# Designing a minibinder against formamidopyrimidine-DNA glycosylase

The target is formamidopyrimidine-DNA glycosylase from Actinomycetota.

Target sequence: MPELPEVETVKRGLASIVTDRRVEMAGSHPSIKFSPATTVVGARFNGVNRRGKYLLFPLDDGRQLVAHLGMTGQFRPVSEPSSSAHVRAWWRLDDGTILEFRDVRRFGRIAVVQGDDYSSLPTLHALGPEPFDPDFDGLYLWKALRSSSAAIKTQLLSQKVVAGVGNIYADEALWRAHLHPDARRITKAKAEALRIAIINVLKEGIENGGTTLRDYRSVDGSEGSNQHSLDCYGQAGSPCPRCSTVMVRSVIGARATTHCPSCQKR

Starting binder: NDKDELLDQIEIVSDLVEEYLEEAGSSEGRKKLQKMLVKIQEFIDEVMDNFHEINEKDLKDFQKRLKKLEKELLKILRKIFQ

Structure prediction before any mutation:
Amino acid sequence: MPELPEVETVKRGLASIVTDRRVEMAGSHPSIKFSPATTVVGARFNGVNRRGKYLLFPLDDGRQLVAHLGMTGQFRPVSEPSSSAHVRAWWRLDDGTILEFRDVRRFGRIAVVQGDDYSSLPTLHALGPEPFDPDFDGLYLWKALRSSSAAIKTQLLSQKVVAGVGNIYADEALWRAHLHPDARRITKAKAEALRIAIINVLKEGIENGGTTLRDYRSVDGSEGSNQHSLDCYGQAGSPCPRCSTVMVRSVIGARATTHCPSCQKR
Amino acid sequence: NDKDELLDQIEIVSDLVEEYLEEAGSSEGRKKLQKMLVKIQEFIDEVMDNFHEINEKDLKDFQKRLKKLEKELLKILRKIFQ
Repeated sequence: MPELPEVETVKRGLASIVTDRRVEMAGSHPSIKFSPATTVVGARFNGVNRRGKYLLFPLDDGRQLVAHLGMTGQFRPVSEPSSSAHVRAWWRLDDGTILEFRDVRRFGRIAVVQGDDYSSLPTLHALGPEPFDPDFDGLYLWKALRSSSAAIKTQLLSQKVVAGVGNIYADEALWRAHLHPDARRITKAKAEALRIAIINVLKEGIENGGTTLRDYRSVDGSEGSNQHSLDCYGQAGSPCPRCSTVMVRSVIGARATTHCPSCQKR
Repeated sequence: NDKDELLDQIEIVSDLVEEYLEEAGSSEGRKKLQKMLVKIQEFIDEVMDNFHEINEKDLKDFQKRLKKLEKELLKILRKIFQ
């Protein structure tokens, strides 16, 4: 459920908490999904970065702690250990802060890698370009979309064409770009329009603190507000905000998809 | 609530694959379980992406597909741990 805007919001909230802090103690749930958390005791966090939907915490010993929020993962700073059964990992920092990773569903993951060697994390290893990178330009996007016969929405969700776009922001971007989600071969001009739309919906998502439908929370426990600004996602049966045509639901690449059949023609 | 039961069932299947992956001694057994883990992760991603739009028909379909994955896992485990 968390997509780039939610993960970026979490990254920004973590920066002041972890930067230049030594891990004095750590604990975890015994699952291999979380137990790498304890291997960073004695190391210092150099900061926190985001790559697609991943959080990356460089350590002063050349390693990185890697986190994926899954569906219900949350980072929460506390002054003393919480009694919650959903704490899957925790780190006590040298300022007395305890950073907890809470994850009701356990679909999240904590890993540790050496340097930038992501070979043990295939999705991260094969991740496409960041949408805010200058190299994510209209020509790149046009060429990337042509290399596959899959629906354009399926390609956006793959994490290979662009990093961090999920079901919410894909539907929003395609609606804004006037593109049918099942389109296959788009022009250079439409690829540039899609690139701009992707960047804008993600920036707006970040500015609004992310989208909360049920579970997403920032590090201070607050909800995002972007759910109040959605134009397309989840609104099949409602009038298109642009042309009033009743928007429709379909399934594309095993994903529920909303689009306006008037504004978003093939 | 019924969607949360689906998530509970997925957690059980996912935990089993990871536990037996740690216990597998042969490289072929580990390879089969690793492929199964990828399939389960892809299924989790699909359920998560659709979670807020799952209707009753979708829920029944996901439950059926999870049962199929569980049967596939059991077949693999019988072969590895005979």

All structures and binding effects here are computed, not observed in experiments.

## Binder helices 2 and 3

Q: Step 1 makes D58E in helix 3, where D58 forms a salt bridge with target R249. Does this weaken the predicted interaction?

A: No, it tightens, and the variant becomes the baseline. E58 keeps the bridge, and its extra methylene may bring the charge more comfortably within reach of the arginine.

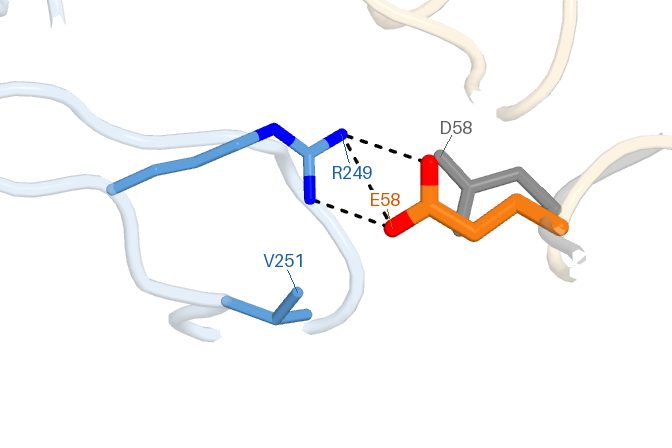
D58E beside target R249 and V251, with the old side chain gray, the new one orange and target residues blue. Throughout, dashed lines are the polar contacts of just the one model drawn; the description keeps to bonds found in a majority of the models.

Q: Step 2 combines M48S and F62Y. In helix 2, M48 rests against target M1, M71 and F107, while F62 in helix 3 has no steady partner. Could the pair weaken the interaction?

A: Unlikely; it should strengthen it, so both edits join the baseline. S48 touches only target M71, Y62 still has no steady partner, and binder D45 now meets target M1. These contacts do not explain the gain, and neither edit can be credited alone.

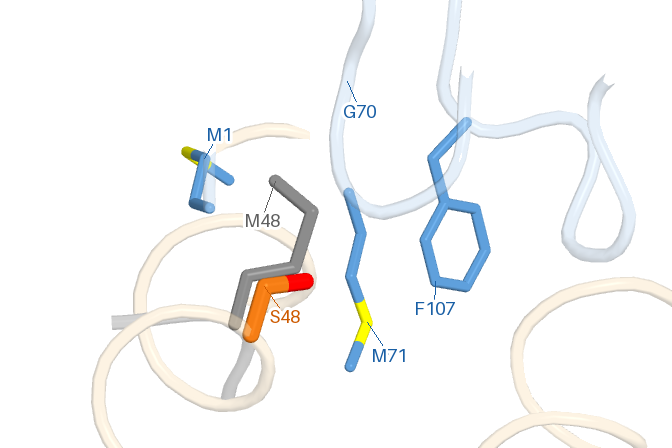
M48S with target M1, M71 and F107.

## The target's R105–F107 loop and its neighbors

Q: Step 3 makes E11F and E18D in helix 1. E11 lies against target R105, R106 and F107 and pairs with both arginines; E18 pairs with target R109. Should we consider this a downgrade?

A: Yes, a predicted downgrade, so the baseline stays. F11 touches target R106 and F107, and D18 switches to target K33. Binder I10 loses its contact with target F107, and binder D15 loses its salt bridges. The bulky ring or the shorter acid may unsettle these neighbors.

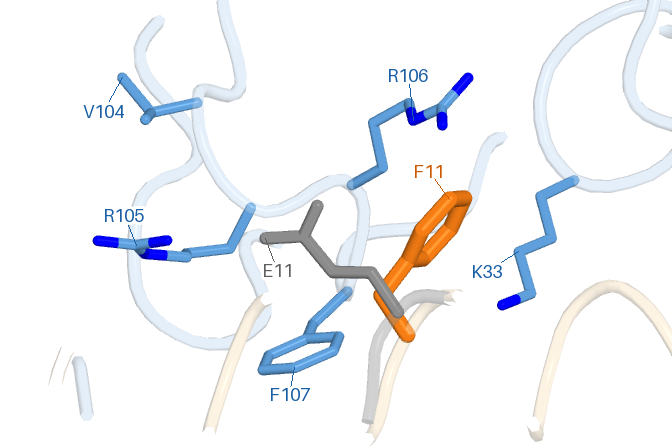
E11F with target K33, R105, R106 and F107.

Q: Step 4 makes E53Y in helix 2. E53 touches target A256, and its backbone hydrogen-bonds to target R249. Should this variant bind worse than the baseline?

A: No, it should bind about the same, and it is not adopted. Y53 keeps the backbone bond, lies against target Y233 and G234, and hydrogen-bonds to the latter's backbone. The new contacts may merely offset what the glutamate provided.

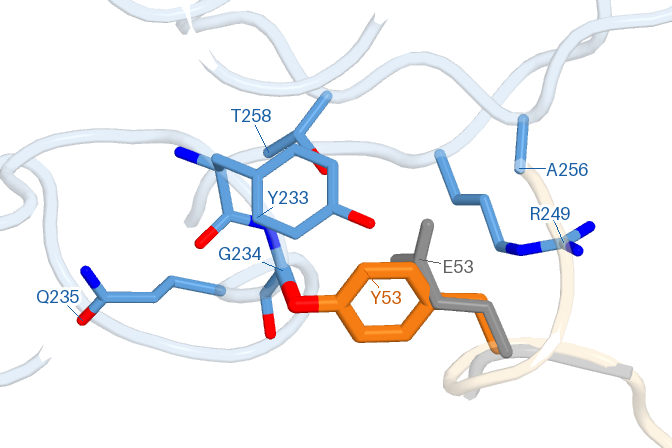
E53Y with target Y233, G234, R249 and A256.

Q: Step 5 pairs D4L with L7Y in helix 1. D4 forms salt bridges with target R105 and R214, and L7 nestles against target M71, R105 and F107. Do these edits weaken the modelled interaction?

A: Yes, severely, and both are dropped. No reliable bound arrangement emerges. Tyrosine may be too large for the leucine's place, or leucine may suit the arginines poorly, but the effects cannot be separated.

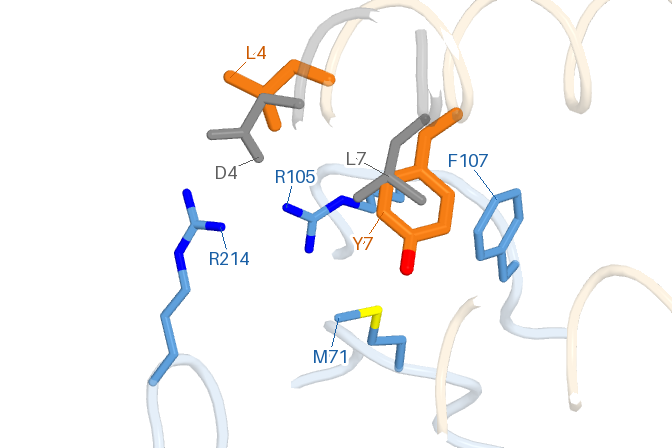
L7Y and D4L with target M71, R105, F107 and R214.

Q: Step 6 makes I44F, E46K and H52F in helix 2. I44 contacts target F107, E46 contacts target A254, and H52 contacts target L213 and R214. Could this set weaken the interaction?

A: Yes, it likely weakens it greatly, and the baseline stands. The binder cannot be placed with confidence. Crowding by the new rings is a possible cause, as is a lysine near target R255.

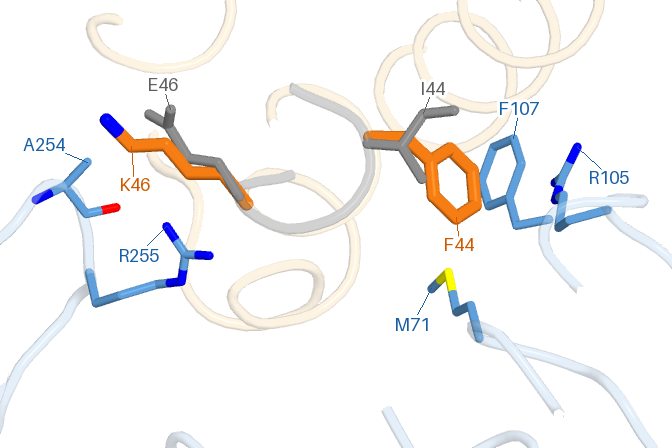
I44F and E46K laid onto the baseline's pose, with target F107, A254 and R255.

Q: Step 7 makes E11P, replacing the glutamate that contacts target R105, R106 and F107 and pairs with both arginines. Is this variant a downgrade?

A: No, it is predicted to be a lateral move and is not kept. P11 touches only target R106. Proline also tends to disturb helices, so the even result suggests that E11's salt bridges contribute little overall and that their loss alone does not explain step 3.

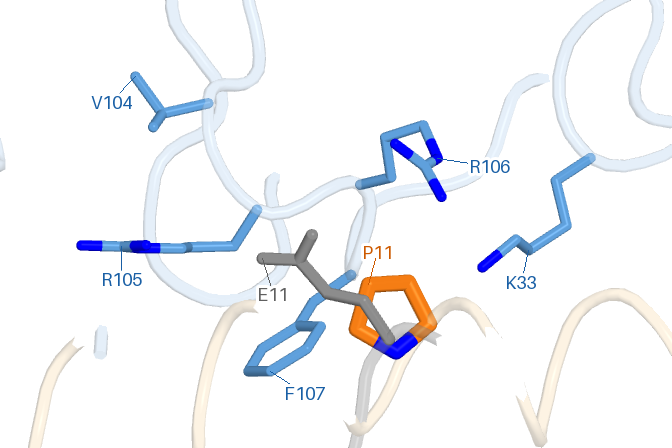
E11P with target R105, R106 and F107.

Q: Step 8 makes L7D, changing the leucine that sits against target M71, R105 and F107. Should the variant bind worse?

A: Yes, it is expected to bind far worse, so L7 stays. D7 pairs with target R105 and still touches F107, but leaves M71. The binder shifts, and its D4, D8 and D15 each lose a salt bridge. A new ion pair apparently cannot replace a well-fitting hydrophobic side chain here.

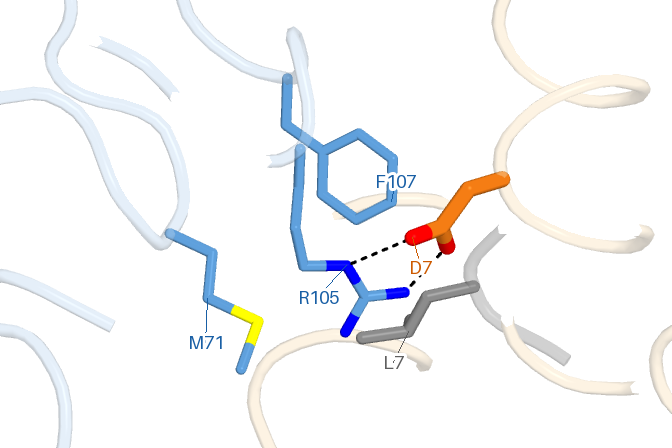
L7D with target M71, R105 and F107.

## Around target R249 and R255

Q: Step 9 makes E58R, where E58 pairs with target R249. Does this edit weaken the predicted interaction?

A: Yes, sharply, and E58 is retained. R58 puts a positive charge next to target R249, which now pairs with binder E53. Repulsion is the likely cost, consistent with both acids faring better at position 58.

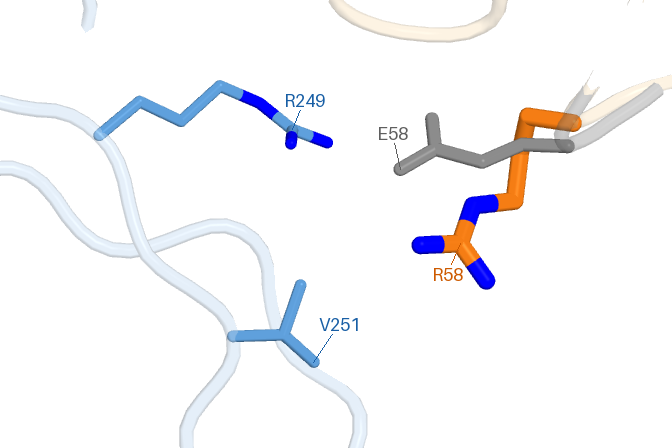
E58R with target R249 and V251.

Q: Step 10 combines Q41E and N50D in helix 2. Q41 only grazes target R109; N50 lies against target R255 and hydrogen-bonds to the backbones of target A254 and A256. Could the pair weaken the interaction?

A: Unlikely; it should stay similar, and the baseline is unchanged. E41 gains a salt bridge to target R109, while binder E18 loses its own. D50 keeps its contacts except the bond to target A254. Gains and losses may cancel.

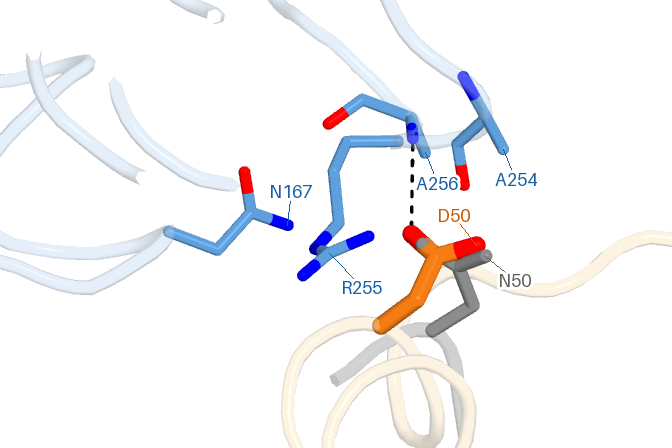
N50D with target A254, R255 and A256.

Q: Step 11 makes D45S and F51L in helix 2. D45 contacts target M1, and F51 rests on target M71 and R214. Does this count as a downgrade?

A: Yes, a modelled downgrade, and it is set aside. S45 hydrogen-bonds to target R255, but L51 only brushes the ring's former partners. Binder H52 also leaves target R214, and E53 of the binder loses its backbone bond to target R249. Leucine may underfill the space, though losing the acid could matter too.

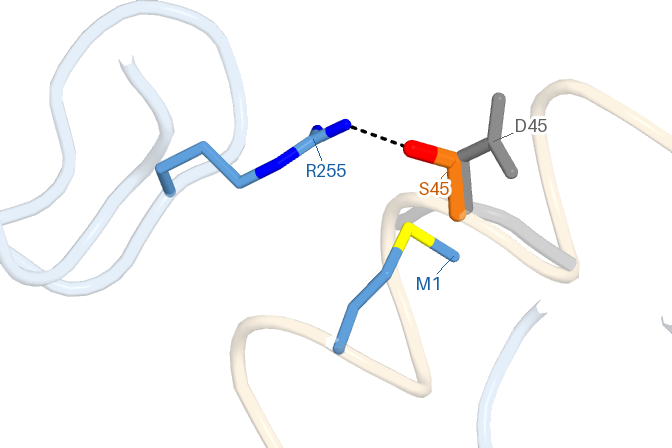
D45S with target M1 and R255.

Q: Step 12 pairs D45N with E53K. D45 touches target M1; E53 touches target A256 and bonds through its backbone to target R249. Should this variant bind worse?

A: Yes, far worse by prediction, so neither edit is kept. No dependable pose is found. Since tyrosine is tolerated at position 53, a positive charge near target R249 is a more plausible cause than loss of that acid, but D45N may share the responsibility.

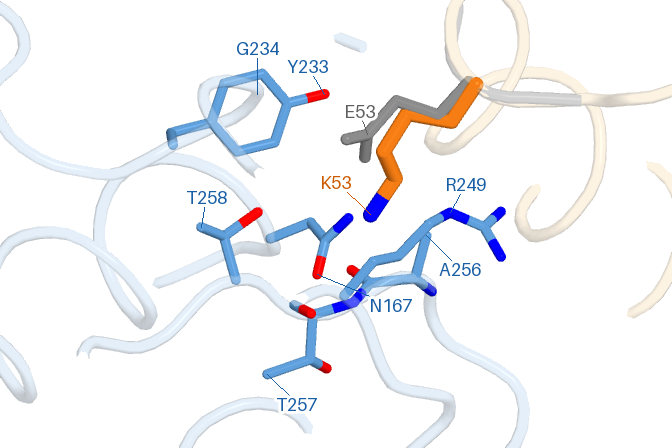
E53K laid onto the baseline's pose, with target Y233, G234, R249 and A256.

## Around target R105, R109 and M71

Q: Step 13 makes D4Q, E11Q and I12K in helix 1. D4 pairs with target R105 and R214; E11 pairs with target R105 and R106 and touches F107; I12 has no steady partner. Do these edits weaken the predicted interaction?

A: No, it tightens, and all three enter the baseline. Q4 hydrogen-bonds to target R105, Q11 touches target R106, and K12 remains without a steady partner. Binder E18 trades its bridge to target R109 for hydrogen bonds to target S31 and the backbone of I32. Easing charge crowding on this acidic helix may help, but no edit is isolated.

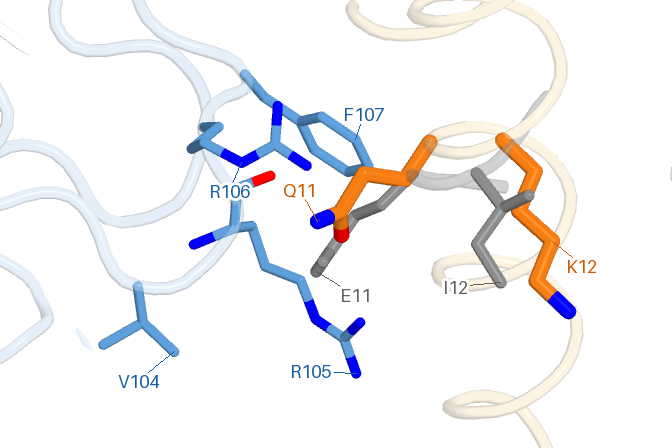
E11Q and I12K with target R105, R106 and F107.

Q: Step 14 combines D45Q and F51M. In this baseline, D45 touches target M1 and pairs with target R109, while F51 rests on target M71. Could the pair weaken the interaction?

A: Yes, it likely weakens it a great deal, and both edits are dropped. Q45 makes only glancing contacts with target K53, L157, Q159 and R255, while M51 still meets target M71. The lost salt bridge, the lost ring or both may be responsible.

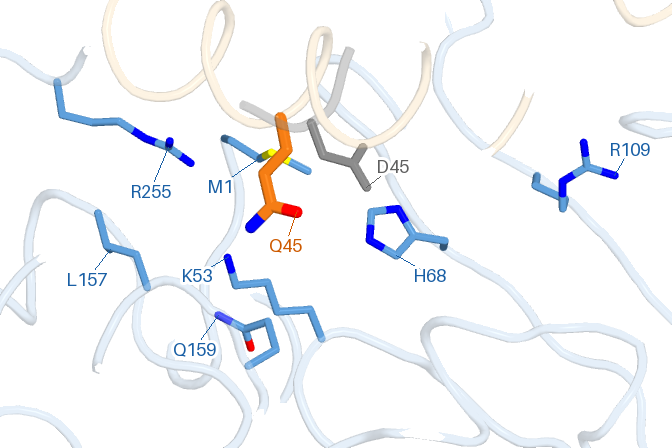
D45Q with target M1, K53, R109, L157, Q159 and R255.

## What the target wants from a binder

The best design comes from step 13 and carries D4Q, E11Q, I12K, M48S, D58E and F62Y. It is predicted to bind far better than the starting binder, with a confidently modelled interface.

Final binder: NDKQELLDQIQKVSDLVEEYLEEAGSSEGRKKLQKMLVKIQEFIDEVSDNFHEINEKELKDYQKRLKKLEKELLKILRKIFQ

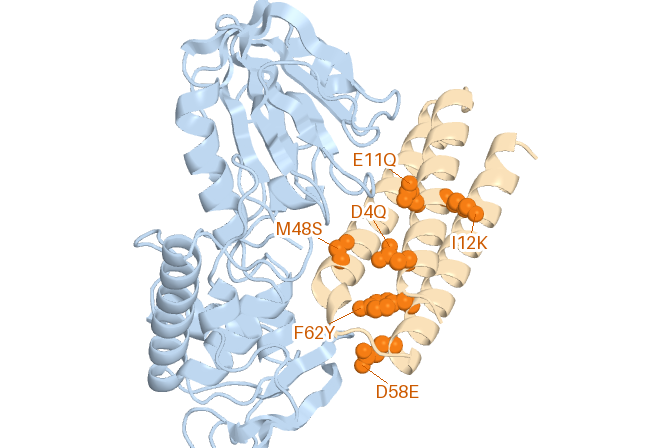
The final complex, with the target pale blue, the binder pale orange and side chains that differ from the start as orange spheres.

The predictions favor hydrophobic side chains against target M71 and F107, supplied by binder L7, I10, I44 and F51. Leucine at position 7 has the most direct support, since I10 is never edited and I44 and F51 change only alongside other residues.

They also favor an acid at binder position 58, preferably glutamate, facing target R249. Binder D45 appears worth keeping near target M1 and R109, as every variant replacing it fares worse, though each carries a second edit. Binder N50 and E53 supply hydrogen bonds to the target's R249–A256 stretch.

Not every target arginine needs an opposing charge: the best design has glutamine at binder positions 4 and 11, along with a small serine at 48. The predictions argue against an acid at position 7 and a positive charge at 58. More tentatively, they disfavor lysine at 46 or 53 and new aromatic bulk against the target's R105–F107 loop.